Student: The target is a PPOX class probable F420-dependent enzyme from Actinomycetota: MADLNEAVVQRLLEGRNHAVISTHTQDGAIHSAVVWVNVEDGMPAVNSAIGRRWPANAERDSRVTLLVYDPANPYEYVEIRGRATGRTAGADDHIDRLAQKYLGVDRYPFRAEGERRITYLVEPELVRHQQQ

The starting design is a 72-residue minibinder: GPNDTPDQNATARRLMEEIHRLAAQGQMTFANNRRLTQLIVEAHDKGRISDSQYRELLREGSRLFSSVFDSN

How does it sit on the target?

Tutor: All the structures and binding effects here come from computation, not measurement. On the binder's second helix, F30 rests against target R16, H18 and Y102. R34 and Q38 hydrogen-bond to the target backbone at Y102 and L103 respectively, and V41 meets target V105. T37, with L58 and S62 from the third helix, lies against target F110. In the binder's tail, F69 touches target H18 and V34, D70 forms salt bridges with target R52 and R117, and N72 pairs its backbone with target R53 and W54.

Student: Binder N33, on the second helix, only grazes target L103 and F110. Does binding get worse or better with N33F?

Tutor: Far better, the predictions say, and it becomes the running best. F33 packs against both residues, and binder F30 now reaches target L103 too. A ring probably suits this oily patch better than a polar amide, enough to outweigh F30 leaving target R16 and D70 losing its bonds to target Y108 and R117.

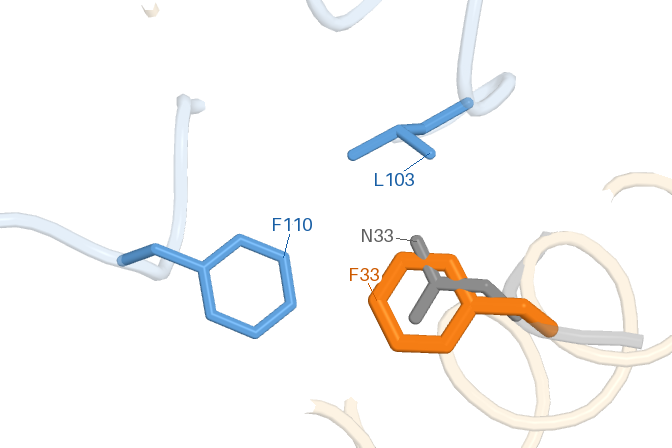
N33F beside target L103 and F110, with the old side chain gray, the new one orange and target residues blue. Only one of the repeated predictions is pictured each time, with dashes for its possible hydrogen bonds; the text goes by what most predictions agree on, which may be fewer bonds.

Student: Binder Y54, on the third helix, brushes target P109. Is Y54F a help, a hindrance or neither?

Tutor: Neither, really, as modelled, so Y54 stays. Phenylalanine brushes the same proline, which suggests the hydroxyl matters little here.

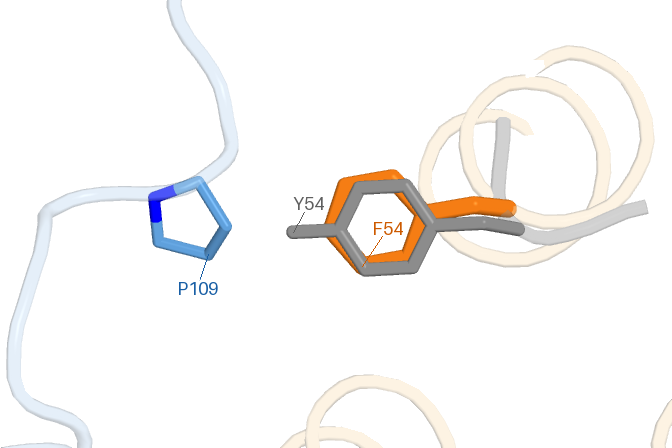
Y54F beside target P109.

Student: Binder V41 sits against target V105. Would V41A be a stronger or a weaker candidate?

Tutor: Far weaker, by prediction. No reliable pose emerges, so there are no new contacts to read. Alanine may be too short to maintain the hydrophobic contact.

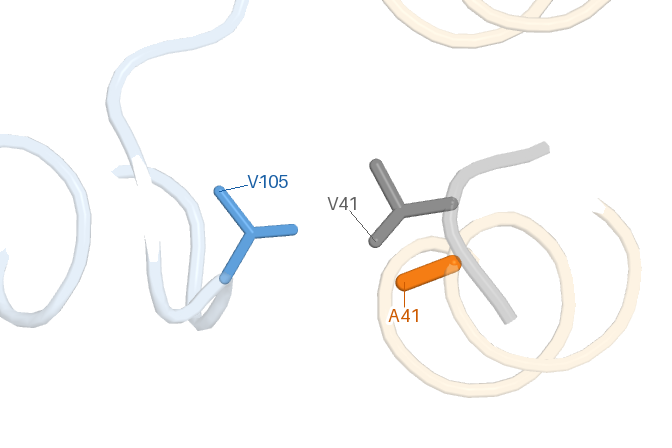
V41A beside target V105.

Student: Binder F30 touches target H18, Y102 and L103. R34 bonds to the target's Y102 backbone and lies on L103, near R16. Give me a call on F30R+R34V: keep, cut or indifferent?

Tutor: Cut; predicted binding worsens greatly, and the variant cannot be placed with confidence. It replaces a packed ring with a charge and a long hydrogen-bonding side chain with a short branched one. Either swap could be responsible.

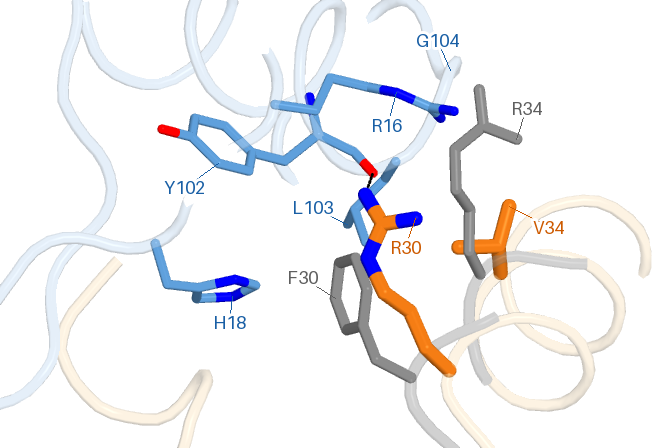
F30R+R34V with target R16, H18, Y102, L103 and G104.

Student: Binder S62 touches target F110. In the running best, N72 lies on target W36, bonds to its backbone, and uses its own backbone to bond to target R52 and R117. Is binding worse or better with S62K+N72W?

Tutor: Better, by the computation, and both swaps join the running best. K62 still meets target F110, while W72 keeps the packing on target W36 and the bond to R52. Larger side chains may bury more surface, but neither swap can be credited alone.

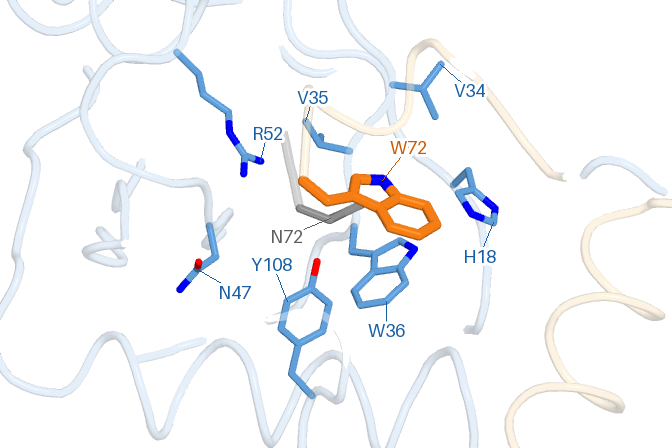
The N72W swap with target H18, V34, V35, W36, N47, R52 and Y108.

Student: Binder R34 still holds the target's Y102 backbone, and T37 rests on target F110. What is your verdict on R34Q+T37S?

Tutor: A large predicted hindrance, with no dependable pose. Glutamine gives up charge and reach, and serine lacks a methyl group that may fit against the target's ring. The pair doesn't separate those losses.

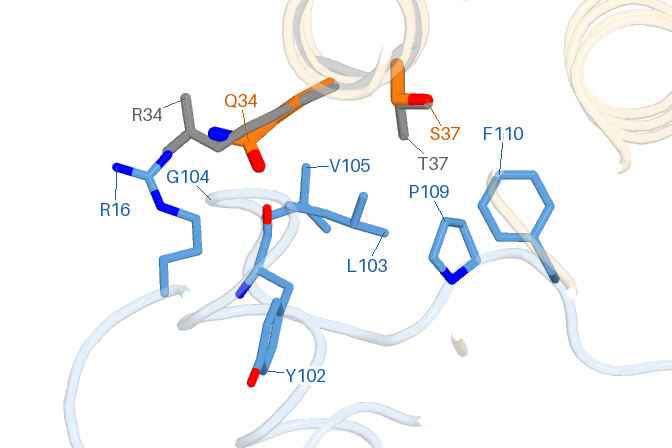
R34Q+T37S laid onto the earlier design's pose, with target R16, Y102, L103, V105, P109 and F110.

Student: Binder F69 lies on target F110 in the running best, and R34 contacts target Y102 and L103. Would R34Q+F69V be stronger or weaker?

Tutor: Weaker, it seems from the modelling. Q34 keeps the backbone bond and the packing, but V69 makes no lasting contact. Losing the ring is a plausible cost, though glutamine may contribute. Since R34Q has a pose here, T37S may have been part of the previous variant's trouble.

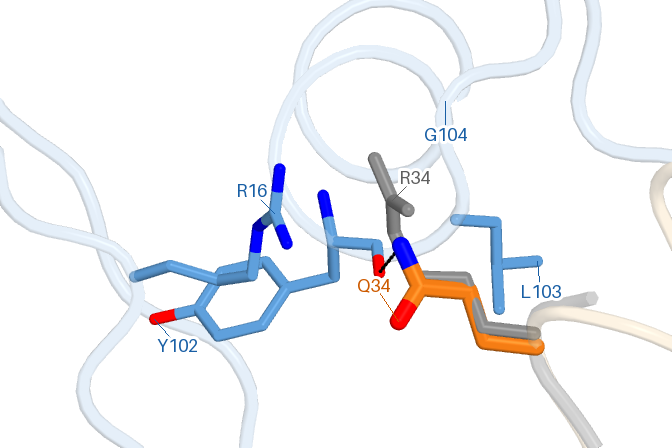
The R34Q swap with target R16, Y102, L103 and G104.

Student: Binder K62 packs against target F110. Your call on K62L: keep, cut or indifferent?

Tutor: Cut; computed binding worsens. Leucine also touches target F110, but binder F69 loses its contact there. Lysine's long, flexible chain may leave more room for that neighbour, so extra hydrophobicity isn't automatically useful beside a ring.

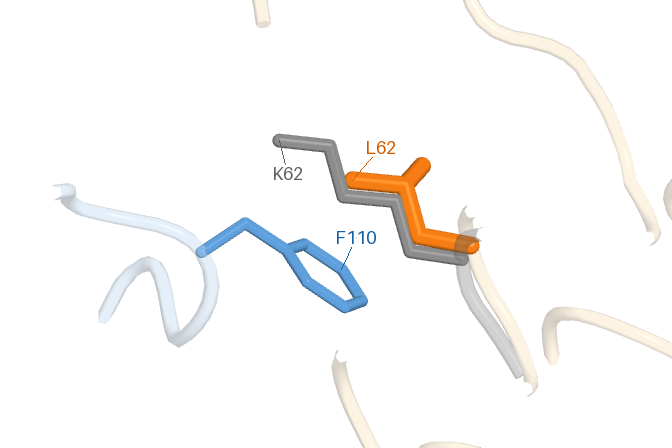
K62L beside target F110.

Student: Binder T37 also sits against target F110. Does binding get worse or better with T37Q?

Tutor: Far worse, according to the predictions, and no convincing pose is found. The space probably fits compact threonine and has trouble accommodating a longer polar amide.

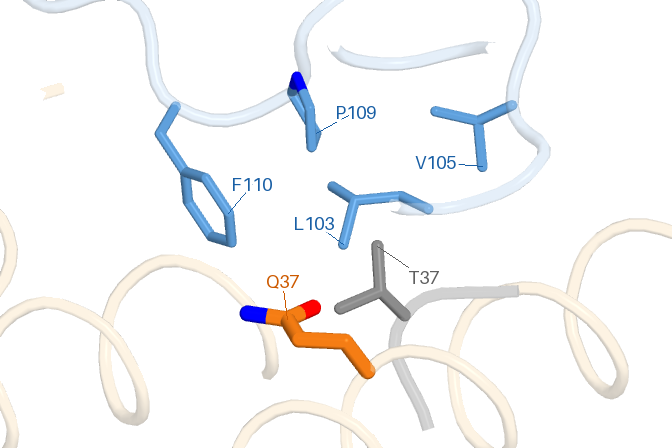
T37Q with target L103, V105, P109 and F110.

Student: Binder Q38 bonds to the target's L103 backbone, while D70 now only skims target S48 and R52. Is Q38V+D70Y a help, a hindrance or neither?

Tutor: A hindrance, as computed. Y70 gains packing on target H18 and V34, but V38 only grazes target L103, G104 and V105. Valine's side chain cannot hydrogen-bond, and that loss may outweigh anything tyrosine adds.

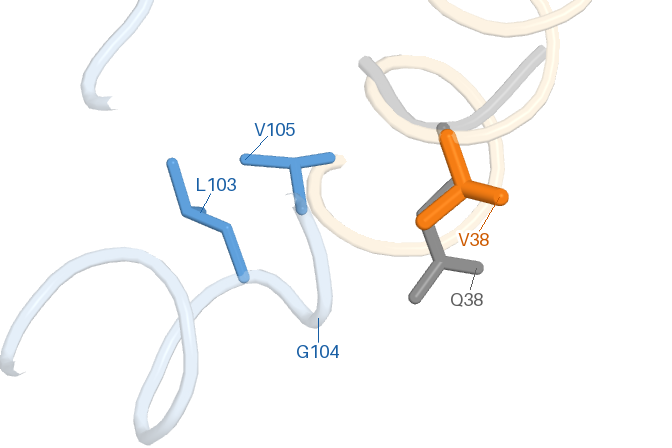
The Q38V swap with target L103, G104 and V105.

Student: Binder Y54 still brushes target P109. On the present running best, would Y54F be stronger or weaker?

Tutor: Neither; it is predicted to be about equivalent, and tyrosine stays. F54 has no consistent target contact, as might be expected at the edge of the interface.

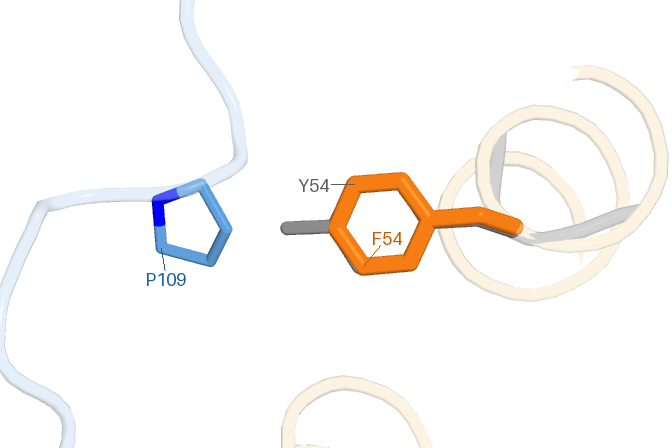
Y54F near target P109.

Student: Binder R34 lies along target L103 and bonds to the backbone of target Y102. Keep, cut or indifferent on R34N?

Tutor: Cut; modelled binding falls sharply. N34 still touches target L103 but loses the bond. Binder Q38 gains packing on target L103, yet F30 and F33 both lose theirs, and F30 also leaves target Y102. Asparagine is probably too short for a bond that arginine and glutamine can both make, and the nearby packing may depend on it.

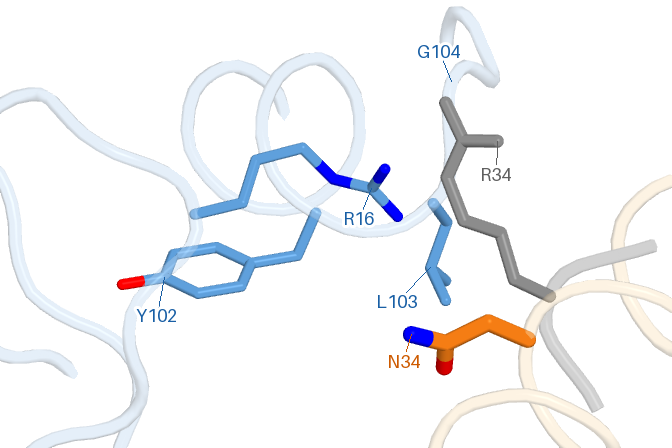
R34N with target R16, Y102, L103 and G104.

Student: Binder Q38 bonds to the target's L103 backbone, and K62 meets target F110. Is binding worse or better with Q38M+K62Q?

Tutor: Worse is the prediction. Q62 keeps its contact, while M38 only skims target L103, G104 and V105. As with valine, the missing hydrogen bond is a likely cost, though both variants carry a second swap.

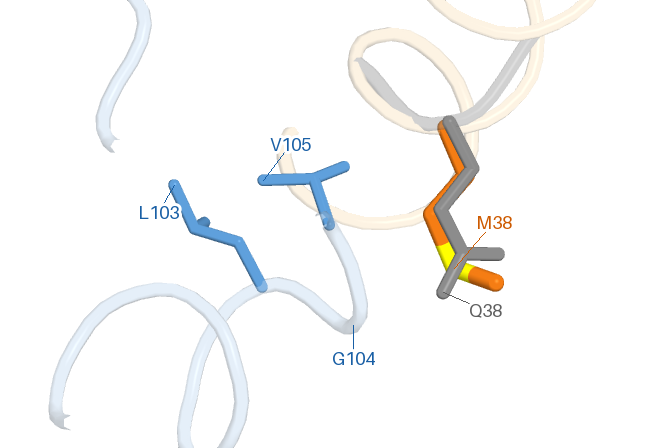
The Q38M swap with target L103, G104 and V105.

Student: Binder D70 hardly reaches target S48 and R52, and W72 lies on target W36 with a backbone bond to target R52. What is your verdict on D70P+W72N?

Tutor: A predicted help, and this becomes the running best. P70 and the restored N72 both pack against target V35 and W36. N72 bonds to the backbone of target W36 and N47, and through its own backbone to target R52 and R117. Binder S71 gains a backbone pairing with target V34, and F30 reaches target W36. Proline may stiffen the tail into a shape that fits this strand, though the swaps come together.

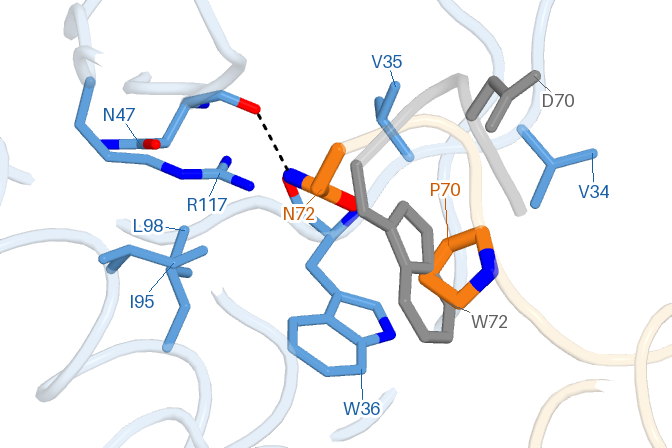
D70P+W72N with target V34, V35, W36, N47, I95, L98 and R117.

Student: Binder S71 uses its backbone to bond to target V34 and W54. Would S71V be a stronger or a weaker candidate?

Tutor: Weaker, the modelling suggests. V71 loses both bonds and merely grazes target R52. Binder N72 loses target V35 and N47, and F30 loses target W36, although R34 gains packing on target R16. A branched side chain probably keeps the tail's backbone from settling against the strand.

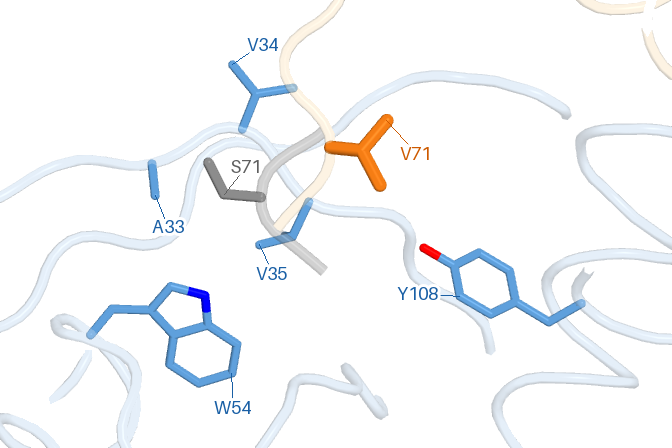
S71V with target A33, V34, V35, W54 and Y108.

Student: Binder F30 nestles among target H18, W36, Y102 and L103, and F69 rests on target F110. Your call on F30N+F69N?

Tutor: Cut; expected binding is far worse. N30 just brushes target H18, and N69 has no stable contact. Binder P70 picks up target H18 and V34, while N72 loses target V35 and N47. Small amides probably cannot replace the rings' broad nonpolar surfaces, though each swap's share is unknown.

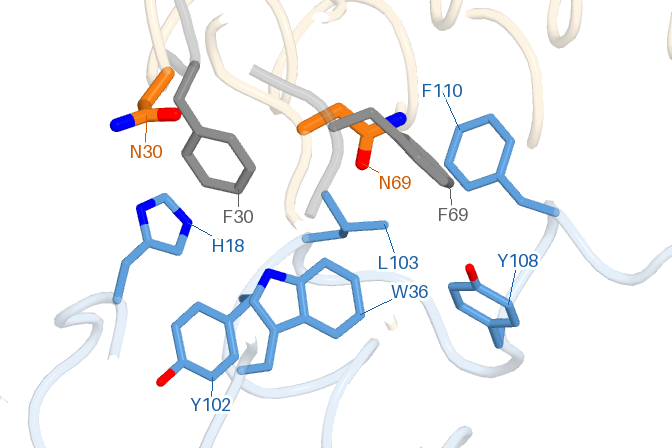
F30N+F69N with target H18, W36, Y102, L103, Y108 and F110.

Student: Which design ranks best overall?

Tutor: The one carrying N33F+S62K+D70P, with asparagine back at position 72. It is predicted to bind far better than the start, with a confidently modelled interface. Its sequence is: GPNDTPDQNATARRLMEEIHRLAAQGQMTFANFRRLTQLIVEAHDKGRISDSQYRELLREGKRLFSSVFPSN

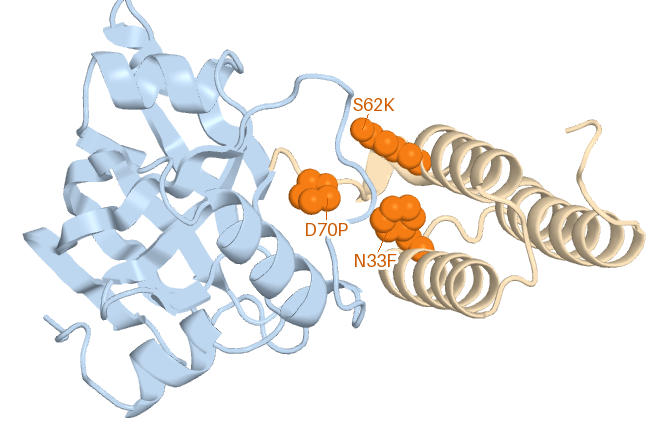
The whole final complex, with the target pale blue, the binder pale orange and the side chains that differ from the start as orange spheres.

Student: So what does this target want from a binder?

Tutor: The predictions favor close packing over the target's stretch from Y102 to F110, backed by hydrogen bonds to its backbone. On the binder, single swaps support an aromatic ring at 33, a long hydrogen-bond donor such as arginine at 34, compact threonine at 37, valine's bulk at 41, and lysine over leucine at 62. Paired swaps suggest keeping the rings at 30 and 69 and glutamine at 38. In the tail, the predictions favor P70, S71 and N72 lying along target V34 to W36. Binder position 54 takes tyrosine or phenylalanine equally well.

They argue against much shorter side chains at 34 or 41, a long amide at 37, branching at 71, and trading the interface rings for polar groups. They also caution against adding hydrophobic side chains where that costs a hydrogen bond to the target's backbone.